Q: The target is a DUF424 domain-containing protein from Candidatus Marsarchaeota.

Target sequence: MNNNLSAQVYMKTHNINGKFIITLCDKELFENMNMRNKLKLNTNYFGGEIVDVDFALDNIKIGDFVTLVGPTVVKQALRRGLIKKRAIIHIAKNIEYAEVYNL

Starting minibinder sequence: NKEIDRKIKKLEKVIKYGDLDELMFAGADLFFSLKDNVKDKDDEESKKTKKKVKKLLKQARKKARQLFREIFKEMENN

Folding the sequences together gives this model.
């Protein structure tokens, strides 16, 4: 059965003195990272709730600082015009990172 | 501004000795403080503070890239 679900991300919101940080990480990337993390990257920064990437990206405008990790979430953010291509940092093969702080 | 100076010193320490969580949170915290306290000011002290913070945040992003690369390198081949 081919599910009609959109790609999913882990979405976490942090509140620092009334400012919101939103973190998005591709679901598969986060789970793979978490399973193999021997450097104590059970991180507080990423994680949170699993949501559809479209839901997540519809809602990042409330974030004062947004961090995106993974090829899917970064590609979709670029397609929506939420980030510029020059803001994308290539960390490793098929692993992309971007920050949004002009919201 | 004493608050921004304190956060600058904290981020400088975290760049050298901190983990990824500490780095990301300290960087965001300094960014918010800059935005709240000096963003719209044009005096010479504020301009110097903006330049110093921008340079430090660039250093923090470079360090974050290094830490991320170490994690992903282990995931790929280990």
């Amino acid at each position: 059965m081919n599910n009609n679900l959109s790609a999913q991300v882990y979405m976490k919101t942090h509140n620092i003195n009334g400012k919101f940080i939103i973190t998005l990480c591709d679901k598969e990337l986060f789970e793979n990272m978490n399973m193999r993390n021997k450097l104590k990257l059970n991180t507080n920064y990423f994680g949170g709730e699993i949501v559809d990437v479209d839901f997540a990206l519809d809602n990042i405008k409330i974030g004062d600082f947004v961090t995106l990790v993974g090829p899917t979430v970064v590609k979709q953010a670029l397609r929506r015009g939420l980030i510029k291509k020059r803001a994308i940092i290539h960390i490793a093969k098929n692993i992309e990172y971007a920050e949004v702080y002009n919201l | 501004n004493k608050e921004i100076d304190r956060k600058i010193k904290k981020l400088e320490k975290v760049i050298k000795y901190g983990d990824l969580d500490e780095l990301m949170f300290a960087g965001a915290d300094l960014f918010f403080s800059l935005k709240d306290n000096v963003k719209d000011k044009d005096d010479e002290e504020s301009k110097k503070t903006k330049k110093k913070v921008k340079k430090l945040l660039k250093q923090a992003r470079k360090k974050a890239r290094q830490l991320f690369r170490e994690i992903f390198k282990e995931m790929e081949n280990n």

A: All structures and binding effects discussed here are predicted rather than measured.

Q: The first trial is E to D at position 74 of the binder. What happens?

A: E74, in helix 3, has no lasting contact with the target. The variant matches the starting design in silico. D74 lies against target K38, but shortening the side chain while keeping its charge seems to matter little. The starting design remains the parent sequence, the running best on which edits are made.

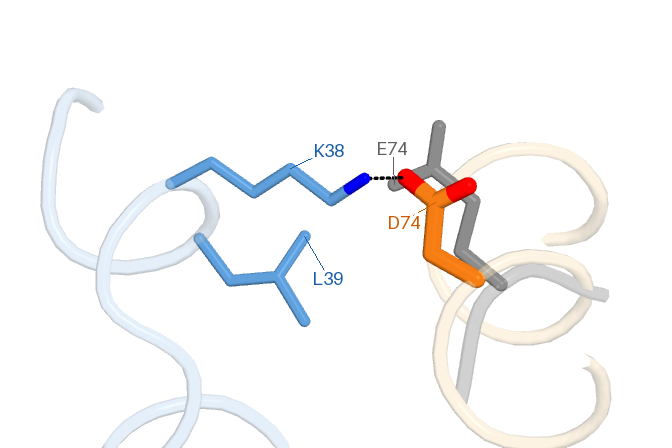
E to D at position 74 is shown near target K38 and L39, with the old side chain gray, the new one orange and target residues blue. Only one of the repeated predictions is pictured each time, with dashes for its possible hydrogen bonds; only those that persist from model to model count as bonds in the text.

Q: What about E to N at position 76?

A: E76, also in helix 3, only grazes target A92 and K93. Predicted performance is about the same, so the edit is set aside. N76 has no steady partner, and a new hydrogen bond from binder D21 to target T43 brings no evident benefit.

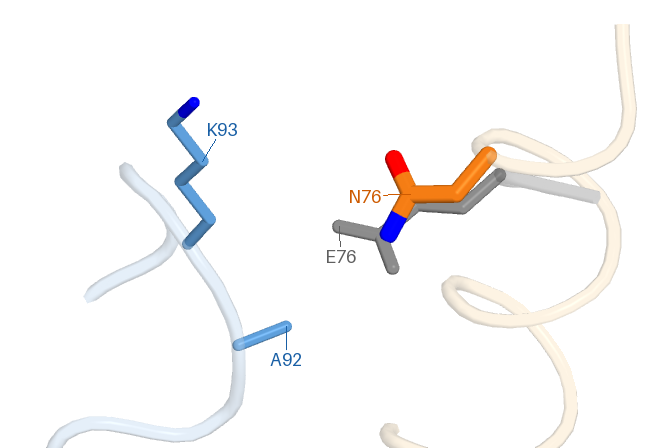
E to N at position 76, beside target A92 and K93.

Q: Next come three edits together: M to F at position 24, L to F at position 57 and E to L at position 76. How do they fare?

A: M24, in helix 2, rests against target Y45 and Y97. In helix 3, L57 has no steady target contact, and E76 grazes target A92 and K93. The combination outperforms the parent sequence in silico, and all three edits carry forward. F24 keeps both tyrosines and adds target F46 and T67, while binder R61 gains a backbone hydrogen bond with target Y97. F57 finds no partner, and L76 just brushes target A92. A ring filling out the target's aromatic patch is a plausible cause, though the edit at 24 is not tested alone.

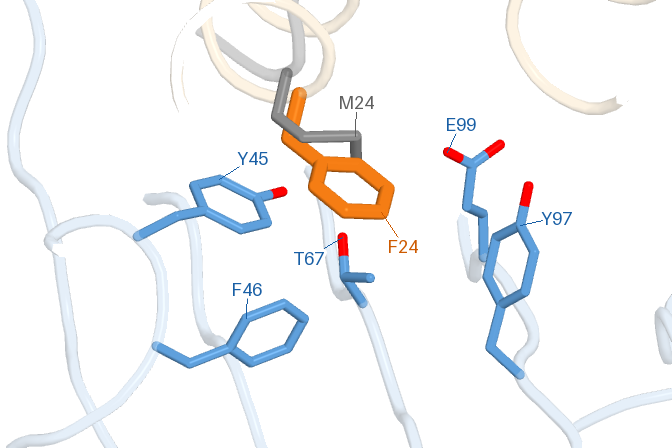
M to F at position 24, among target Y45, F46, T67, Y97 and E99.

Q: And F to V at position 25?

A: F25, in helix 2, touches target H14, I21 and Y45. This variant underperforms badly in silico and is dropped. Valine reaches only Y45, suggesting that it takes a large side chain to span this surface.

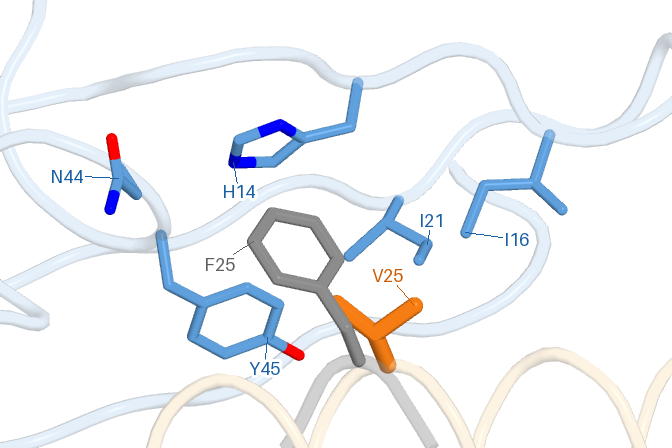
F to V at position 25, with target H14, I16, I21, N44 and Y45.

Q: What does F to W at position 68 do?

A: From helix 3, F68 nestles among target F46, V69, I91 and Y97. Tryptophan underperforms in silico, so phenylalanine stays. W68 keeps those neighbors and adds target M33 and L41, but binder R61 loses its backbone hydrogen bond with target Y97. The larger ring may nudge the helix out of place.

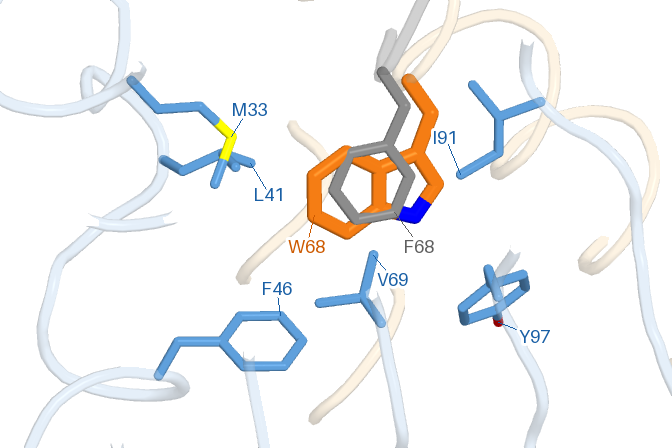
F to W at position 68, among target M33, L41, F46, V69, I91 and Y97.

Q: How about R to Y at position 61?

A: R61, in helix 3, lies against target I89 and E99 and makes that backbone bond with Y97. In silico, the edit underperforms and is discarded. Y61 still touches I89 and E99 and hydrogen bonds to target E99 and Y101, but the Y97 bond is gone. That loss, or the missing positive charge beside acidic E99, probably outweighs the new bonds.

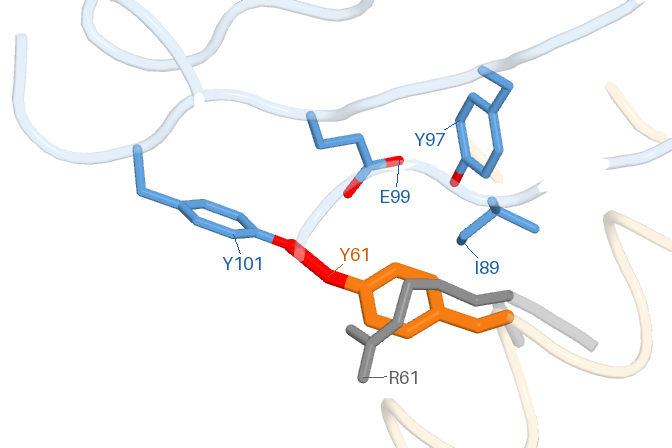
R to Y at position 61, with target I89, Y97, E99 and Y101.

Q: What comes of A to M at position 28?

A: A28, in helix 2, sits against target I21 and F65. Methionine underperforms by a wide margin in silico and is not kept. It touches the same pair, while binder F24, F25 and R61 lose contact with target T67, I21 and I89, respectively. Despite a new hydrogen bond from binder D29 to target N17, the extra bulk appears to wedge the surfaces apart.

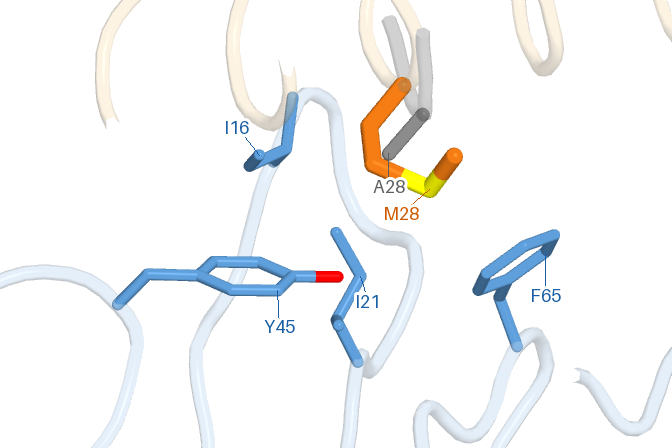
A to M at position 28, near target I16, I21, Y45 and F65.

Q: F to L at position 57 restores the starting residue. What is the result?

A: F57 has no steady target contact in this model. The two versions perform alike in silico, and F57 stays. Leucine makes no lasting contact either, so the earlier three-edit gain probably owes little to this position.

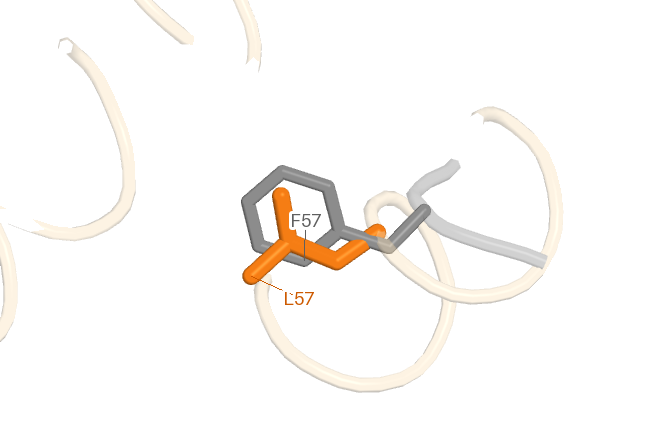
F to L at position 57, with no target residue near enough to draw.

Q: And F to L at position 31?

A: F31, in helix 2, meets target F65, Y101 and L103. The variant outperforms in silico and becomes the parent sequence. L31 keeps the same partners, and binder K35 gains a hydrogen bond to the backbone of target D64. A smaller, still hydrophobic side chain may let this part of the helix settle more comfortably.

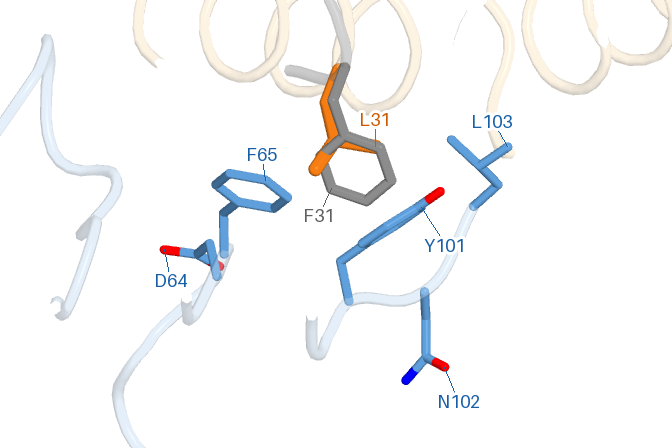
F to L at position 31, with target D64, F65, Y101, N102 and L103.

Q: How does E to D at position 74 fare in this parent sequence?

A: E74 now touches target K38. The computed outcome is essentially unchanged, so E74 remains. D74 forms a salt bridge with K38, and binder L76 settles against target A92. Charge pairs exposed to water often add little, which may be the case here.

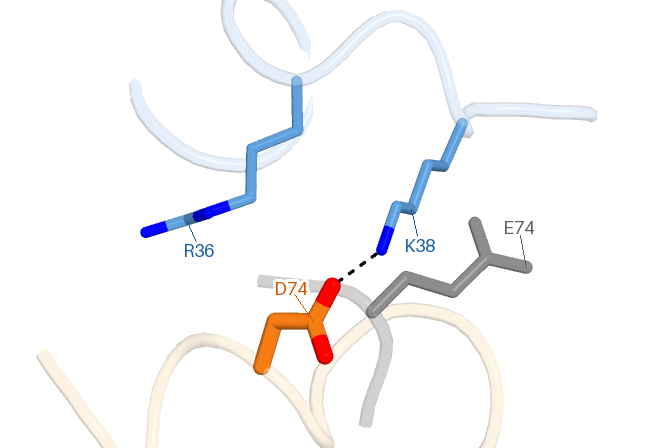
E to D at position 74, near target R36 and K38, with the old binder laid onto the new pose.

Q: What about F to A at position 72?

A: F72, in helix 3, fits against target L29, M33, I91 and I95. Alanine underperforms severely in silico and is rejected. It only skims target A92 and I95, probably leaving the hydrophobic patch unfilled. Contacts shift elsewhere too: binder F32 and K35 pick up target L103 and binder M75 reaches target L29, but binder R61 loses its Y97 bond and E99 packing, and K35 its D64 bond.

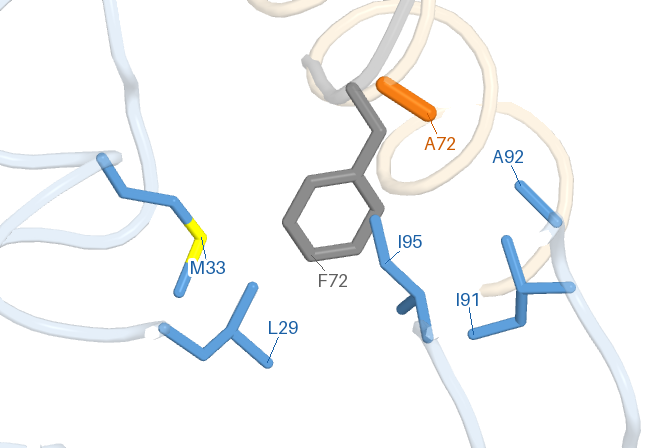
F to A at position 72, among target L29, M33, I91, A92 and I95.

Q: And A to V at position 64?

A: Binder A64, in helix 3, touches target Y97. With valine, the design underperforms in silico, so alanine stays. V64 still meets Y97, but the bonds from binder R61 to target Y97 and binder K35 to target D64 disappear. A branched side chain may crowd this spot, and valine also favors helices less than alanine does.

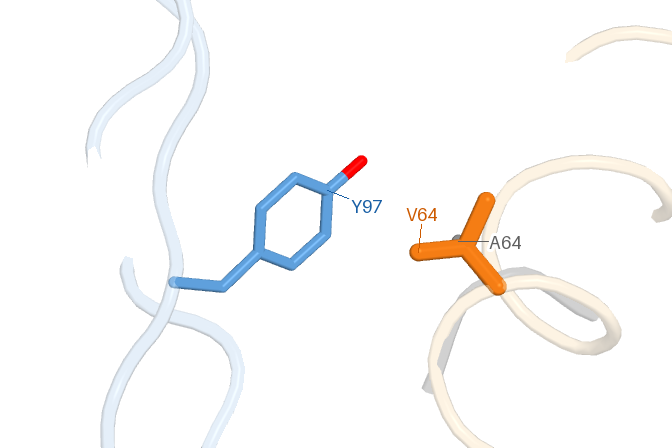
A to V at position 64, beside target Y97.

Q: Another trial combines F to D at position 25, L to P at position 31 and F to V at position 72. What happens?

A: On the target, F25 touches H14, I16, I21, N44 and Y45; L31 touches F65, Y101 and L103; and F72 touches L29, M33, I91 and I95. The variant greatly underperforms in silico and is dropped. It cannot be placed reliably on the target, so its contacts are unknown. A charge facing a largely nonpolar surface, a proline within a helix and a shrunken hydrophobic anchor could each contribute.

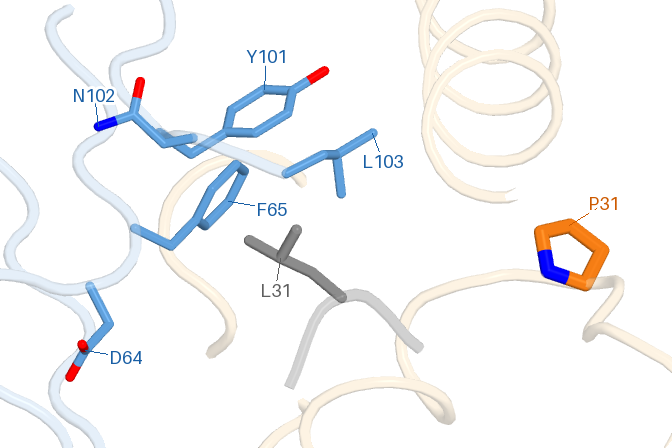
L to P at position 31, near target D64, F65, Y101, N102 and L103, with the variant laid onto the earlier design's pose.

Q: What does R to V at position 61 do?

A: Here R61 lies against target I89 and E99, forms a salt bridge with E99, hydrogen bonds to Y101 and has its backbone bond with Y97. Valine underperforms in silico, leaving arginine in place. V61 retains only I89, and binder K35 loses its bond to target D64. Taken with the tyrosine trial, this suggests that the site prefers a long, positively charged hydrogen bond donor.

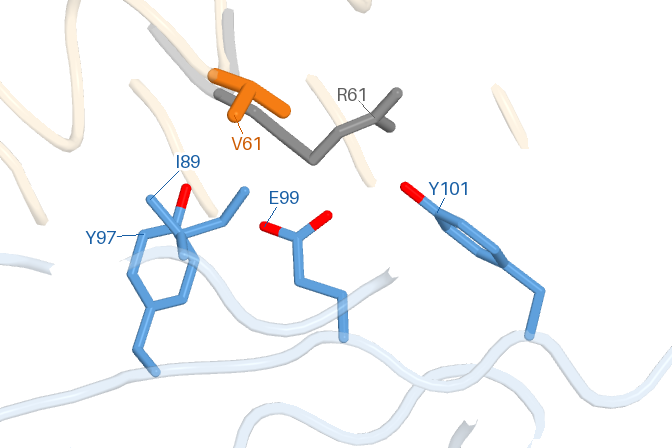
R to V at position 61, with target I89, Y97, E99 and Y101.

Q: How about R to Q at position 69?

A: R69, in helix 3, leans on target I91 and hydrogen bonds to its backbone. The variant is on a par with the parent sequence in silico and is not adopted. Glutamine preserves both interactions, so the charge seems dispensable here.

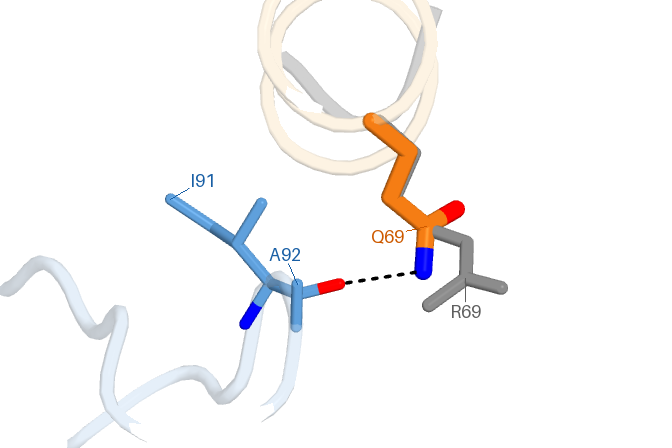
R to Q at position 69, beside target I91 and A92.

Q: And G to Q at position 27?

A: G27, in helix 2, makes no steady contact with the target. Glutamine outperforms it in silico and joins the parent sequence. Q27 lies against target F65 and hydrogen bonds to target E99, although binder K35 loses its bond to the backbone of target D64. The gain may come from the new contacts, from steadying the helix by replacing glycine, or both.

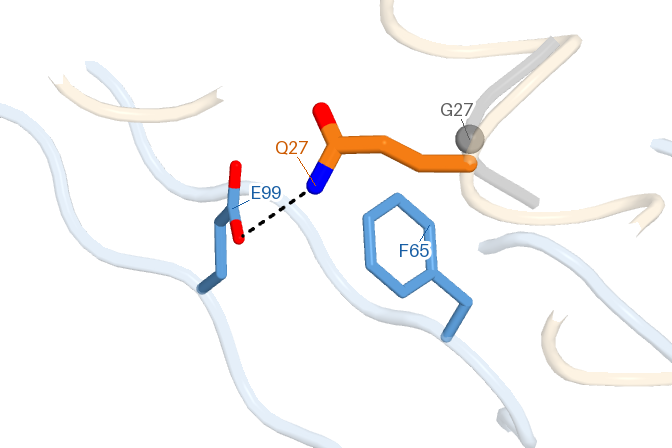
G to Q at position 27, with target F65 and E99.

Q: What comes of N to E at position 78?

A: N78, in the loop ending the binder, only brushes target R36. The prediction hardly moves, and N78 stays. E78 forms a salt bridge with R36, and binder R61 regains one with target E99. A chain end may be too mobile and exposed for its charge pair to count for much.

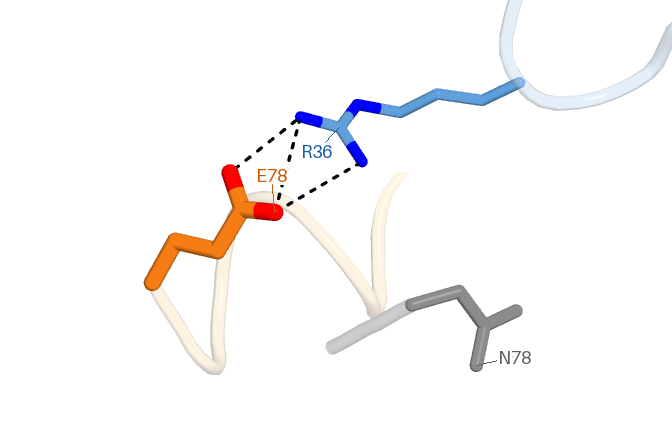
N to E at position 78, beside target R36, with the old binder laid onto the new pose.

Q: What about Q to V at position 27, L to D at position 31 and K to H at position 35 together?

A: All lie in helix 2. Q27 contacts target F65 and E99, L31 meets target F65, Y101 and L103, and K35 touches target K19 and forms a salt bridge with target D64. In silico the trio underperforms heavily, and none is kept. V27 holds F65 but loses the E99 bond, D31 loses L103, and H35 trades its partners for target N102. Binder D21, F32 and R61 also shed contacts. An acid against a hydrophobic patch is a likely cost, but its share cannot be separated from that of the lost polar interactions.

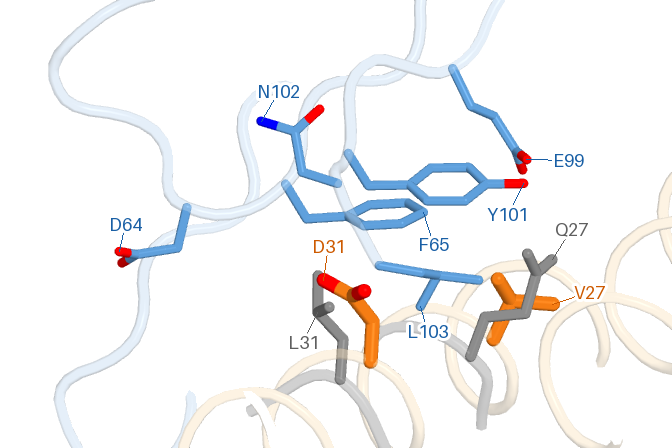
L to D at position 31 and Q to V at position 27, with target D64, F65, E99, Y101, N102 and L103.

Q: And R to K at position 69?

A: R69 still touches target I91 and bonds to its backbone. Lysine performs about equally in silico, so the parent sequence stands. K69 keeps the packing without the hydrogen bond, suggesting that this bond adds little.

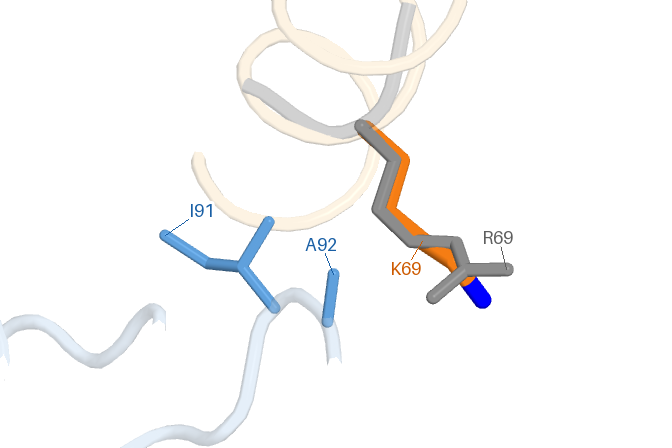
R to K at position 69, beside target I91 and A92.

Q: Which design is best overall?

A: It carries M to F at position 24, G to Q at position 27, F to L at position 31, L to F at position 57 and E to L at position 76. It far outperforms the starting design in silico, and its interface is predicted with confidence.

Final sequence: NKEIDRKIKKLEKVIKYGDLDELFFAQADLLFSLKDNVKDKDDEESKKTKKKVKKLFKQARKKARQLFREIFKEMLNN

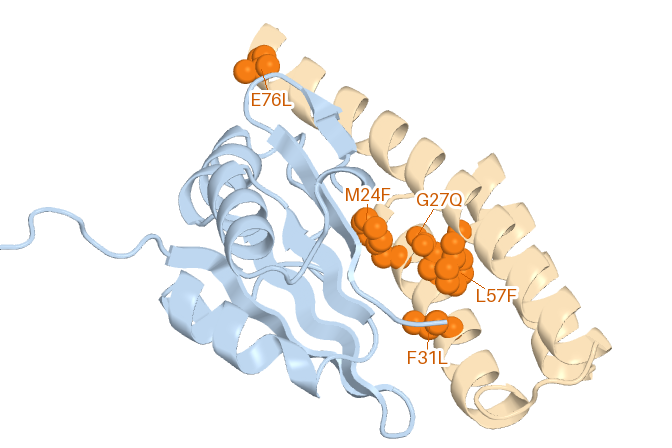
The whole final complex, with the target pale blue, the binder pale orange and side chains that differ from the start as orange spheres.

Q: What does this target want from a binder?

A: The predictions favor two helices presenting a closely fitted hydrophobic face. Phenylalanine suits binder position 25, against target H14, I16, I21 and Y45, and position 72, against target L29, M33, I91 and I95. It also fits at 24 and 68, around target F46 and Y97. Bigger is not always favored: leucine is preferred to phenylalanine at 31, phenylalanine to tryptophan at 68, and alanine to the bulkier residues tried at 28 and 64.

Near target E99, the models prefer polar side chains with reach, namely arginine at binder position 61 and glutamine at 27. Positions 57, 69, 74, 76 and 78 tolerate the substitutions tried, and extra salt bridges at the rim add little predicted affinity. The predictions argue against shrinking binder F25 or F72, crowding the alanine sites and replacing R61. Less directly, since the evidence comes from combined edits, they also disfavor acids or proline in the hydrophobic face.